# Side-chain substitutions in a minibinder against a Lactobacillaceae DUF4440 protein

A tryptophan on a β-strand was the most distinctive residue of the site on this target, a DUF4440 domain-containing protein from Lactobacillaceae. Nearby lay a second tryptophan and a short methionine-threonine loop. The binder was a helical design of 76 residues. Structures and outcomes alike came from computational prediction, and nothing was measured in a laboratory.

Target sequence: MATLIDFYRQHVTLMVSGDTEALSKLLAPDFYLVHMTGMQQSKAEWLAAIDSGEMQYHEAQEHRVEQLNDNEVLGQNLVDATIWGSRGSWRLQLHAFFSHTPQGWLIEHIEASTY

Starting binder: SPQDDFLLVVQPDLPMWGKREARGELNAEIIRLVRLHRETVARIQADPDDEAAWARLHRLVEQLKQAAHEDAKARQ

The two are predicted to dock like this:
Amino acid sequence: MATLIDFYRQHVTLMVSGDTEALSKLLAPDFYLVHMTGMQQSKAEWLAAIDSGEMQYHEAQEHRVEQLNDNEVLGQNLVDATIWGSRGSWRLQLHAFFSHTPQGWLIEHIEASTY
Amino acid sequence: SPQDDFLLVVQPDLPMWGKREARGELNAEIIRLVRLHRETVARIQADPDDEAAWARLHRLVEQLKQAAHEDAKARQ
């Protein structure tokens, strides 16, 4: 039986591979990403940015992952990415909020920060 | 730590805010805050020991987070 940590790790893997079709299936229809300075990026916007290469995740090294409660996972990855043409290494903390549906677990939203 | 660069928090967001500004998608308060962020980052890059610029950047990040939250709330 897959755990929420398994789903968290799968979404990171799909971000890096750029498989937005598979990634979309892990995300709730009204999913959004809250960026470090508060900008909210909708599901459609985030997946389009990955498809276009505007947000390209080259590699992610997991430093920590923890299930905080029944619905939330906190993960910390060192991420090599190109964001809007600027390449860098980011200590990326992702706080993922899950909901349970008849078809399985979905990510409702993610809050991004640093660690 | 000298390597705990607050710019790592701001850097990935600034180009994204800039793209929304170019598309006419930001309110006037957010536009003002984004431009002040960019200017403050430039001050820090020119002089990383500029304590006033660092303090300003921390305040601007909090202001932008609040403005973005209020804008998202108003769109509901």

At the outset, binder helix 1 ran from target W90 and R91, past W84 and the H35 to M39 segment, to E45. Helix 3 rested against target T37 and G38. Each trial made substitutions in the best binder so far, called the incumbent.

## 1. L8→Y/P15→V

L8→Y/P15→V scored above the starting design and became the incumbent. Binder Y8 kept the leucine's contact with target W90 and also reached G88, while V15 lay against target W84 as the proline had. Binder D5 gained contacts with target W90 and R91, and binder F6 with target M36. Either a broader aromatic surface or the removal of a proline from the helix could have helped.

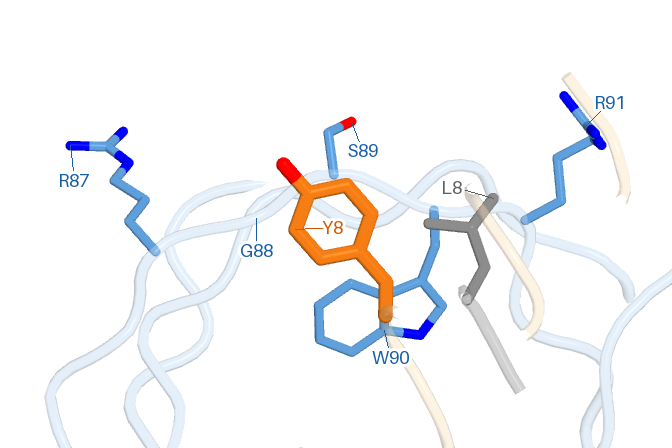
Binder L8→Y beside target G88, W90 and R91, with the old side chain gray, the new one orange and target residues blue. These views use one predicted model apiece and draw its polar contacts as dashes; the text counts only contacts that most of the models share.

## 2. V10→L/W17→V/V61→Q

With V10→L/W17→V/V61→Q, the design scored far below the incumbent. Binder W17 had hydrogen-bonded to target T37 and covered G38 and M39; binder V61 had also met T37, which V10 only grazed. The variant could not be placed reliably. Loss of the indole was a plausible cause, although the other substitutions may have contributed.

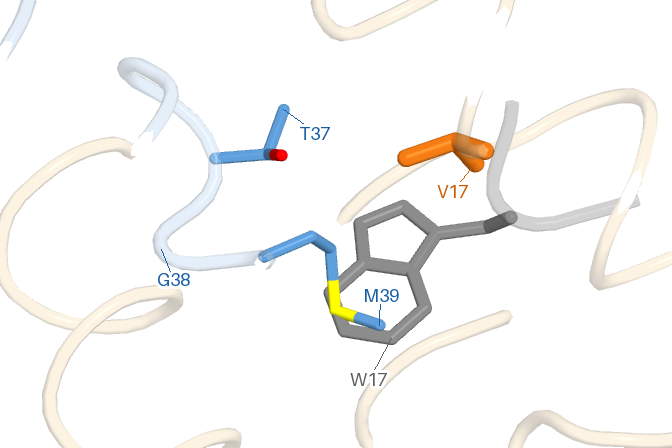
Binder W17→V with target T37, G38 and M39.

## 3. F6→Y/A68→N

F6→Y/A68→N scored about level with the incumbent and was not kept. Both new side chains retained the old partners, target M36 for position 6 and target G38 for position 68. A few contacts came and went elsewhere. The added hydroxyl and amide appeared to be tolerated, but neither found a hydrogen bond to the target.

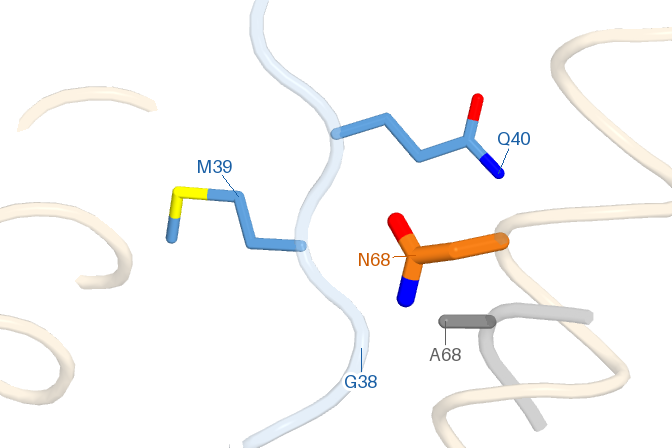
Binder A68→N near target G38, M39 and Q40.

## 4. P2→A/D5→Y/R23→F

The P2→A/D5→Y/R23→F variant scored far below the incumbent. Two salt bridges disappeared, from binder D5 to target R91 and from binder R23 to target E45. Y5 also left target W90 and merely brushed T114, while A2 and F23 had no lasting partners. Binder E25 came close to the like-charged target E45. Trading paired charges for rings with little to rest on probably contributed.

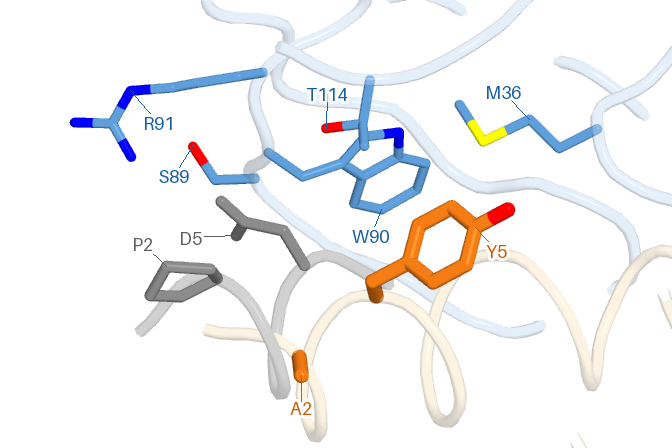
Binder D5→Y and P2→A with target W90, R91 and T114.

## 5. R20→Q/L64→D

R20→Q/L64→D scored far below the incumbent. Binder R20 had formed a salt bridge with target E45 and a hydrogen bond to the Q40 backbone, and the shorter, neutral glutamine kept neither. D64 only skimmed target T37, where leucine had been seated. The binder shifted, bringing its E51 and W54 to target R91. The lost anchor, the new carboxylate or both may have displaced it.

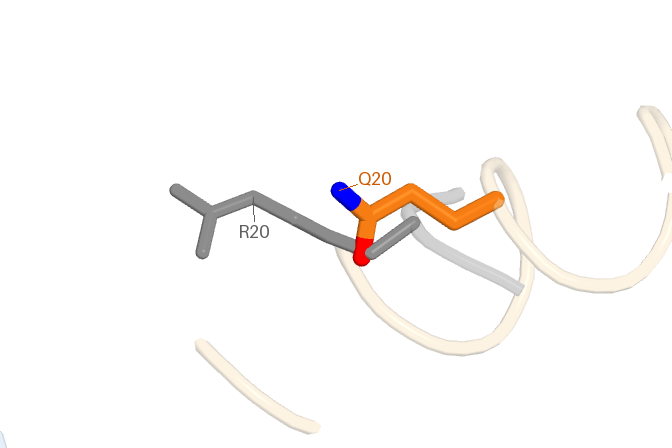
Binder R20→Q, with the old binder laid onto the new pose and no target residue close enough to draw.

## 6. Y8→F/K19→E/V61→I

Together, Y8→F/K19→E/V61→I scored below the incumbent. Binder F8 kept target G88 and W90 and added S86 and R87. E19, however, replaced a salt bridge to target E54 with a like-charge pairing and lost contact with W84, and I61 met target T37 only lightly. The charge reversal was the likeliest liability, though it was not tested alone.

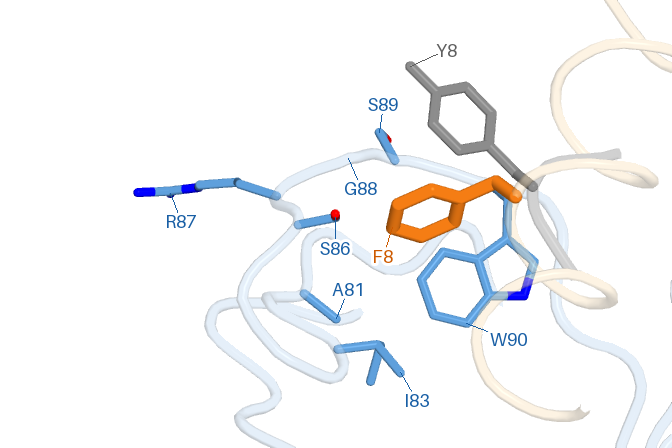
Binder Y8→F among target S86, R87, G88 and W90.

## 7. D13→Q/V15→E

The design carrying D13→Q/V15→E scored below the incumbent. Binder D13 had hydrogen-bonded to target H35 and T37 and to the backbone of M36 and T37. Of these bonds, Q13 kept only that to the T37 side chain. E15 lost the valine's contact with target W84, and binder W17 lost its bond to T37. A neutral amide may have suited the loop backbone less well than a carboxylate, with E15 possibly adding to the cost.

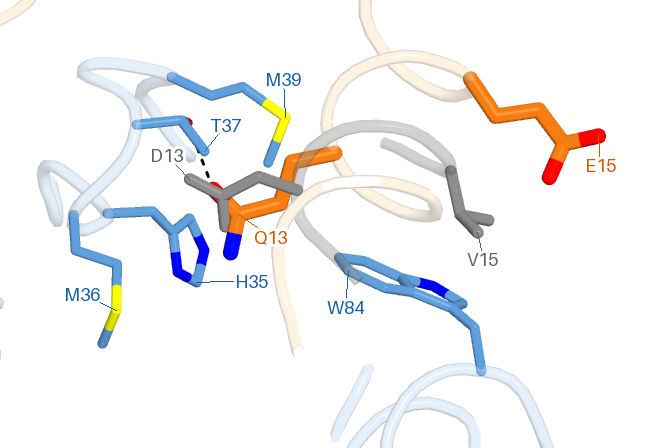
Binder D13→Q and V15→E with target H35, M36, T37 and W84.

## 8. D5→N/Y8→F/D13→E

D5→N/Y8→F/D13→E scored above the incumbent, and all three substitutions were carried forward. Binder N5 stayed against target W90 and exchanged the R91 salt bridge for a hydrogen bond to that residue's backbone. F8 again extended to target S86 and R87. E13 lost the hydrogen bond to target H35, but preserved those to the M36 and T37 loop and added packing against M36. No single substitution could be credited, although the result suggested that F8 had not caused the decline in trial 6.

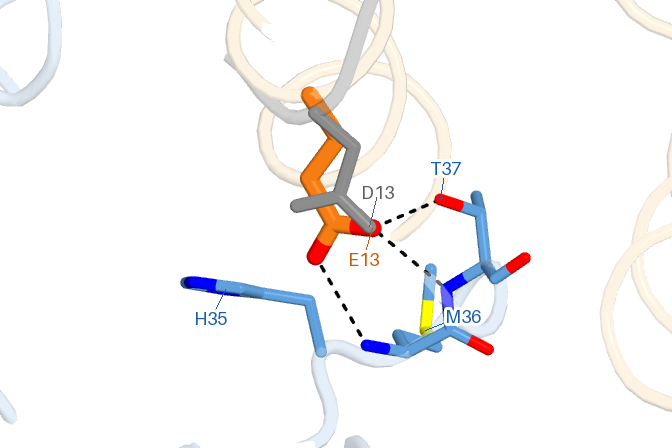
Binder D13→E beside target H35, M36 and T37.

## 9. M16→L

On its own, M16→L scored below the new incumbent. Leucine touched the same target residues as methionine, H35, M39 and W84, so the contacts did not explain the difference. The flexible, unbranched methionine may simply have fitted better among them.

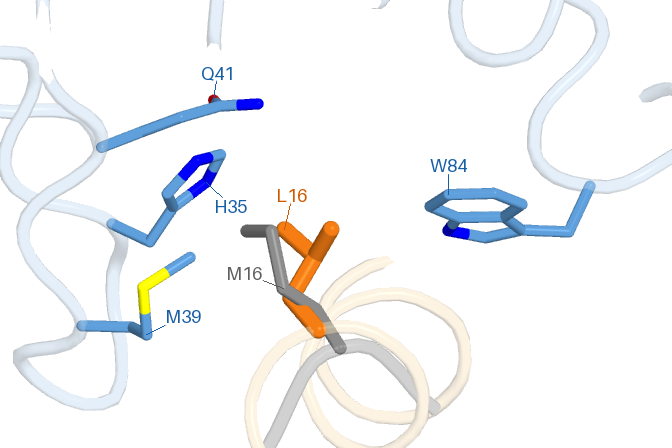
Binder M16→L among target H35, M39, Q41 and W84.

## 10. F6→L/L64→Q

F6→L/L64→Q produced a design that scored below the incumbent. Binder L6 still met target M36, Q64 still met target T37, and binder N5 gained target T114. These contacts offered no clear cause. A smaller surface at position 6 or greater polarity at 64 could have made packing around the loop less favorable.

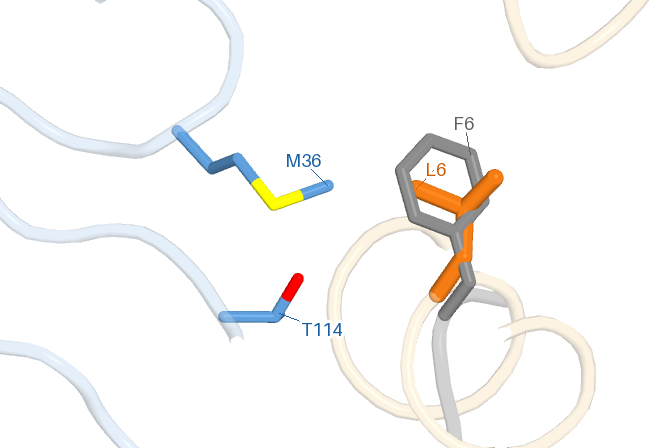
Binder F6→L with target M36 and T114.

## 11. E13→L/K19→L

After E13→L/K19→L, the binder scored far below the incumbent. No dependable arrangement of the complex emerged. The leucine side chain could not reproduce the hydrogen bonds from binder E13 to target M36 and T37. Because binder K19 had by then only marginal contact with target E54 and W84, position 13 was the more probable source of the decline.

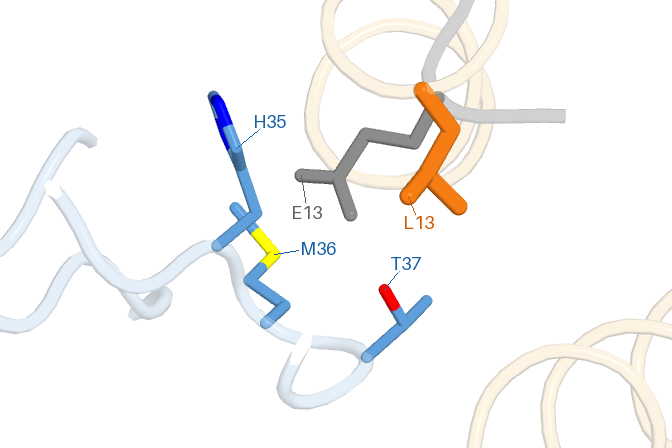
Binder E13→L with target H35, M36 and T37.

## 12. R20→V

The single substitution R20→V scored far below the incumbent. Arginine had lain along target M39, hydrogen-bonded to the Q40 backbone and paired with E45. Valine did none of this and only grazed target T37 in a different binding arrangement. This trial isolated the importance of binder R20, whose reach and positive charge apparently helped to fix the orientation of helix 1.

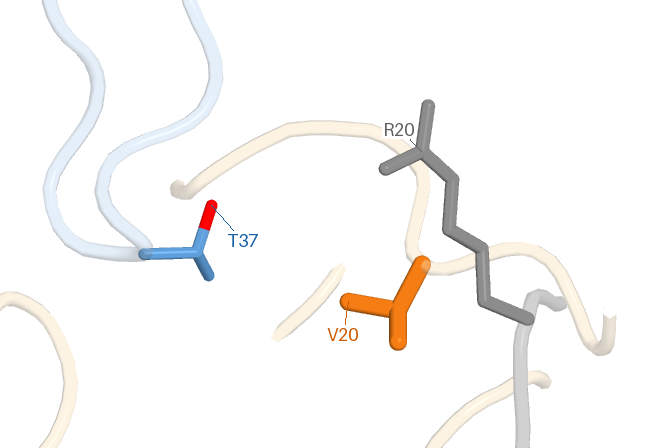
Binder R20→V near target T37, with the old binder laid onto the new pose.

## 13. R23→M/K65→Q

R23→M/K65→Q scored far below the incumbent. Binder position 23 had no persistent partner before or after. K65 had lain across target M36, T37 and G38, with a main-chain hydrogen bond to T37; Q65 kept G38 but bonded instead to the backbone of target H35 and A112. The binder moved, and its N5 and F6 lost contacts. This pattern pointed to position 65 without proving it responsible.

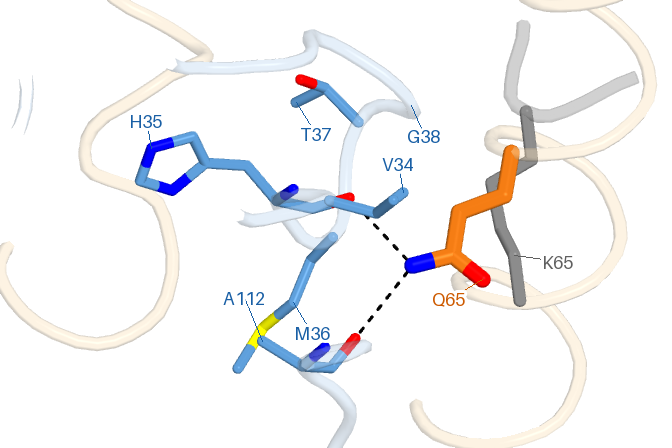
Binder K65→Q with target H35, M36, T37, G38 and A112.

## 14. F8→V/E13→R

The pair F8→V/E13→R scored far below the incumbent. The variant's placement was too uncertain for new contacts to be read. Valine removed the ring that had spanned target S86 to G88 and W90, and arginine put a bulky cation where a carboxylate had accepted hydrogen bonds from the target loop. Either change could have been disruptive.

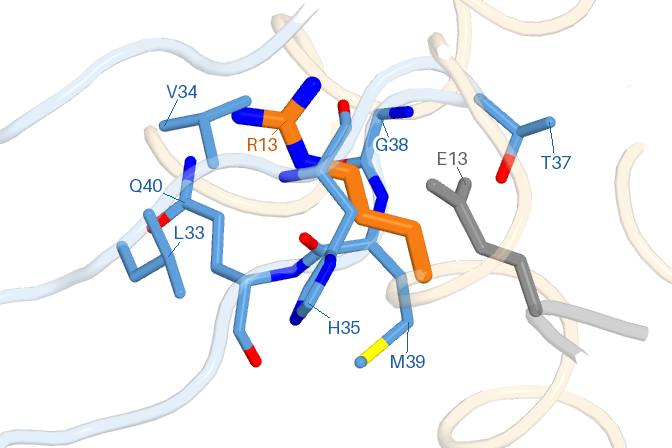
Binder E13→R near target H35, T37 and M39, with the variant laid onto the earlier design's pose.

## 15. F8→T/W17→Q/R20→F

With F8→T/W17→Q/R20→F, the binder scored far below the incumbent. It had no trustworthy position on the target. The replaced side chains had engaged separate target patches, F8 around W90, W17 around T37 and R20 around E45. Given trial 12, losing the arginine might have sufficed, so little could be inferred about the other two positions.

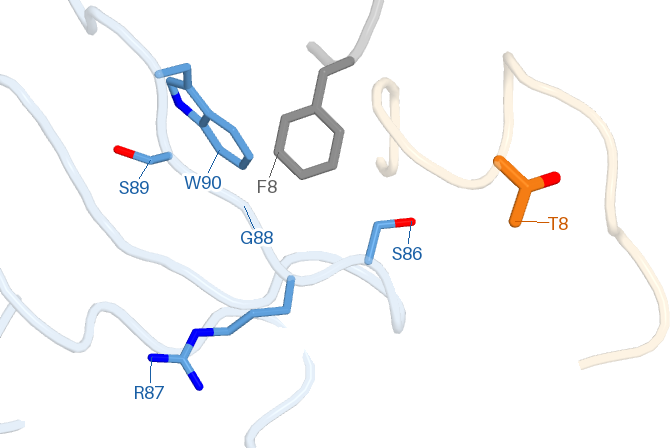
Binder F8→T near target S86, G88 and W90, with the variant laid onto the earlier design's pose.

## 16. V61→D

V61→D alone scored far below the incumbent. Valine had nestled against target M36 and T37, whereas aspartate made only glancing contact, and binder V9 lost target T114. A carboxylate here probably had to shed water without gaining a partner. The loop that accepted an acid from helix 1 thus seemed to prefer a nonpolar surface from this part of helix 3.

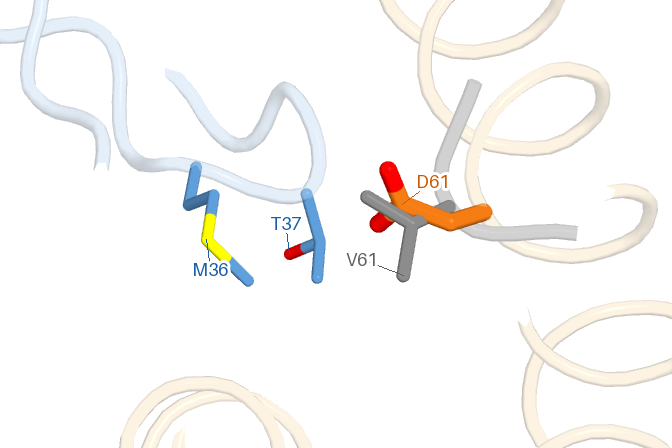
Binder V61→D beside target M36 and T37.

## 17. P12→L

P12→L scored far above the incumbent and replaced it. The incumbent's proline had touched only target I83, whereas leucine bridged I83 and W90. The backbone of binder S1 also gained a hydrogen bond to target R91. Leucine probably filled this hydrophobic patch more fully, and restoring a backbone NH may have made helix 1 more regular.

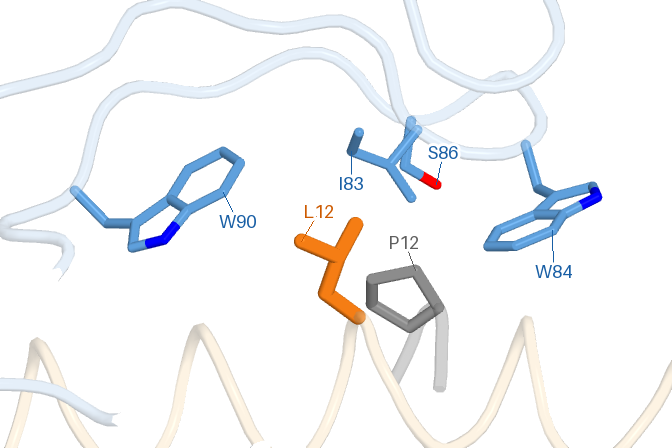
Binder P12→L among target I83, W84, S86 and W90.

## The best design

The design from trial 17 was the best overall. It carried D5→N/L8→F/P12→L/D13→E/P15→V, scored far above the starting binder and had a confidently predicted interface.

Final binder: SPQDNFLFVVQLELVMWGKREARGELNAEIIRLVRLHRETVARIQADPDDEAAWARLHRLVEQLKQAAHEDAKARQ

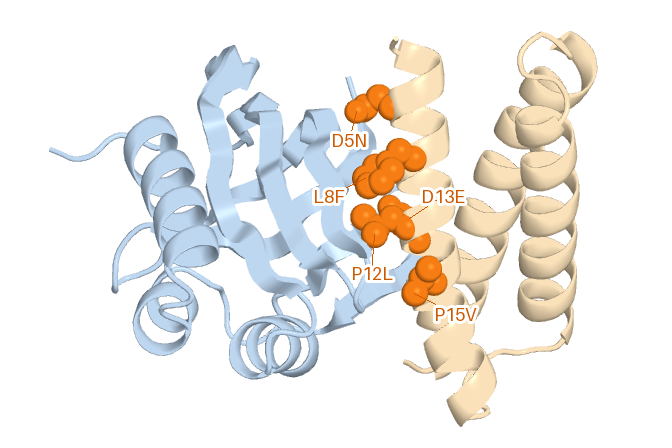
The whole final complex, with the target pale blue, the binder pale orange and side chains that differ from the start as orange spheres.

## What the target wanted from a binder

Along the two target tryptophans, the predictions favored a hydrophobic face on helix 1. The clearest gain came from leucine in place of proline at binder position 12, against target I83 and W90. Methionine was preferred to leucine at 16. Asparagine at 5, an aromatic ring at 8 and valine at 15 belonged to improved designs, but were never tested singly.

At the target's M36 and T37 loop, the favored designs placed a carboxylate at binder position 13 to accept backbone hydrogen bonds, flanked by an aromatic residue at 6 and tryptophan at 17. Helix 3 added valine at 61, leucine at 64 and lysine at 65. Of these positions, only 61 was tested alone. Arginine at binder position 20 tied helix 1 to target Q40 and E45.

The predictions argued most directly against replacing that arginine with a short nonpolar residue or putting an acid at 61. Combined substitutions also cautioned against a neutral or positive residue at 13, small side chains at 8 and 17, glutamine at 65, and an acid at 19 facing target E54.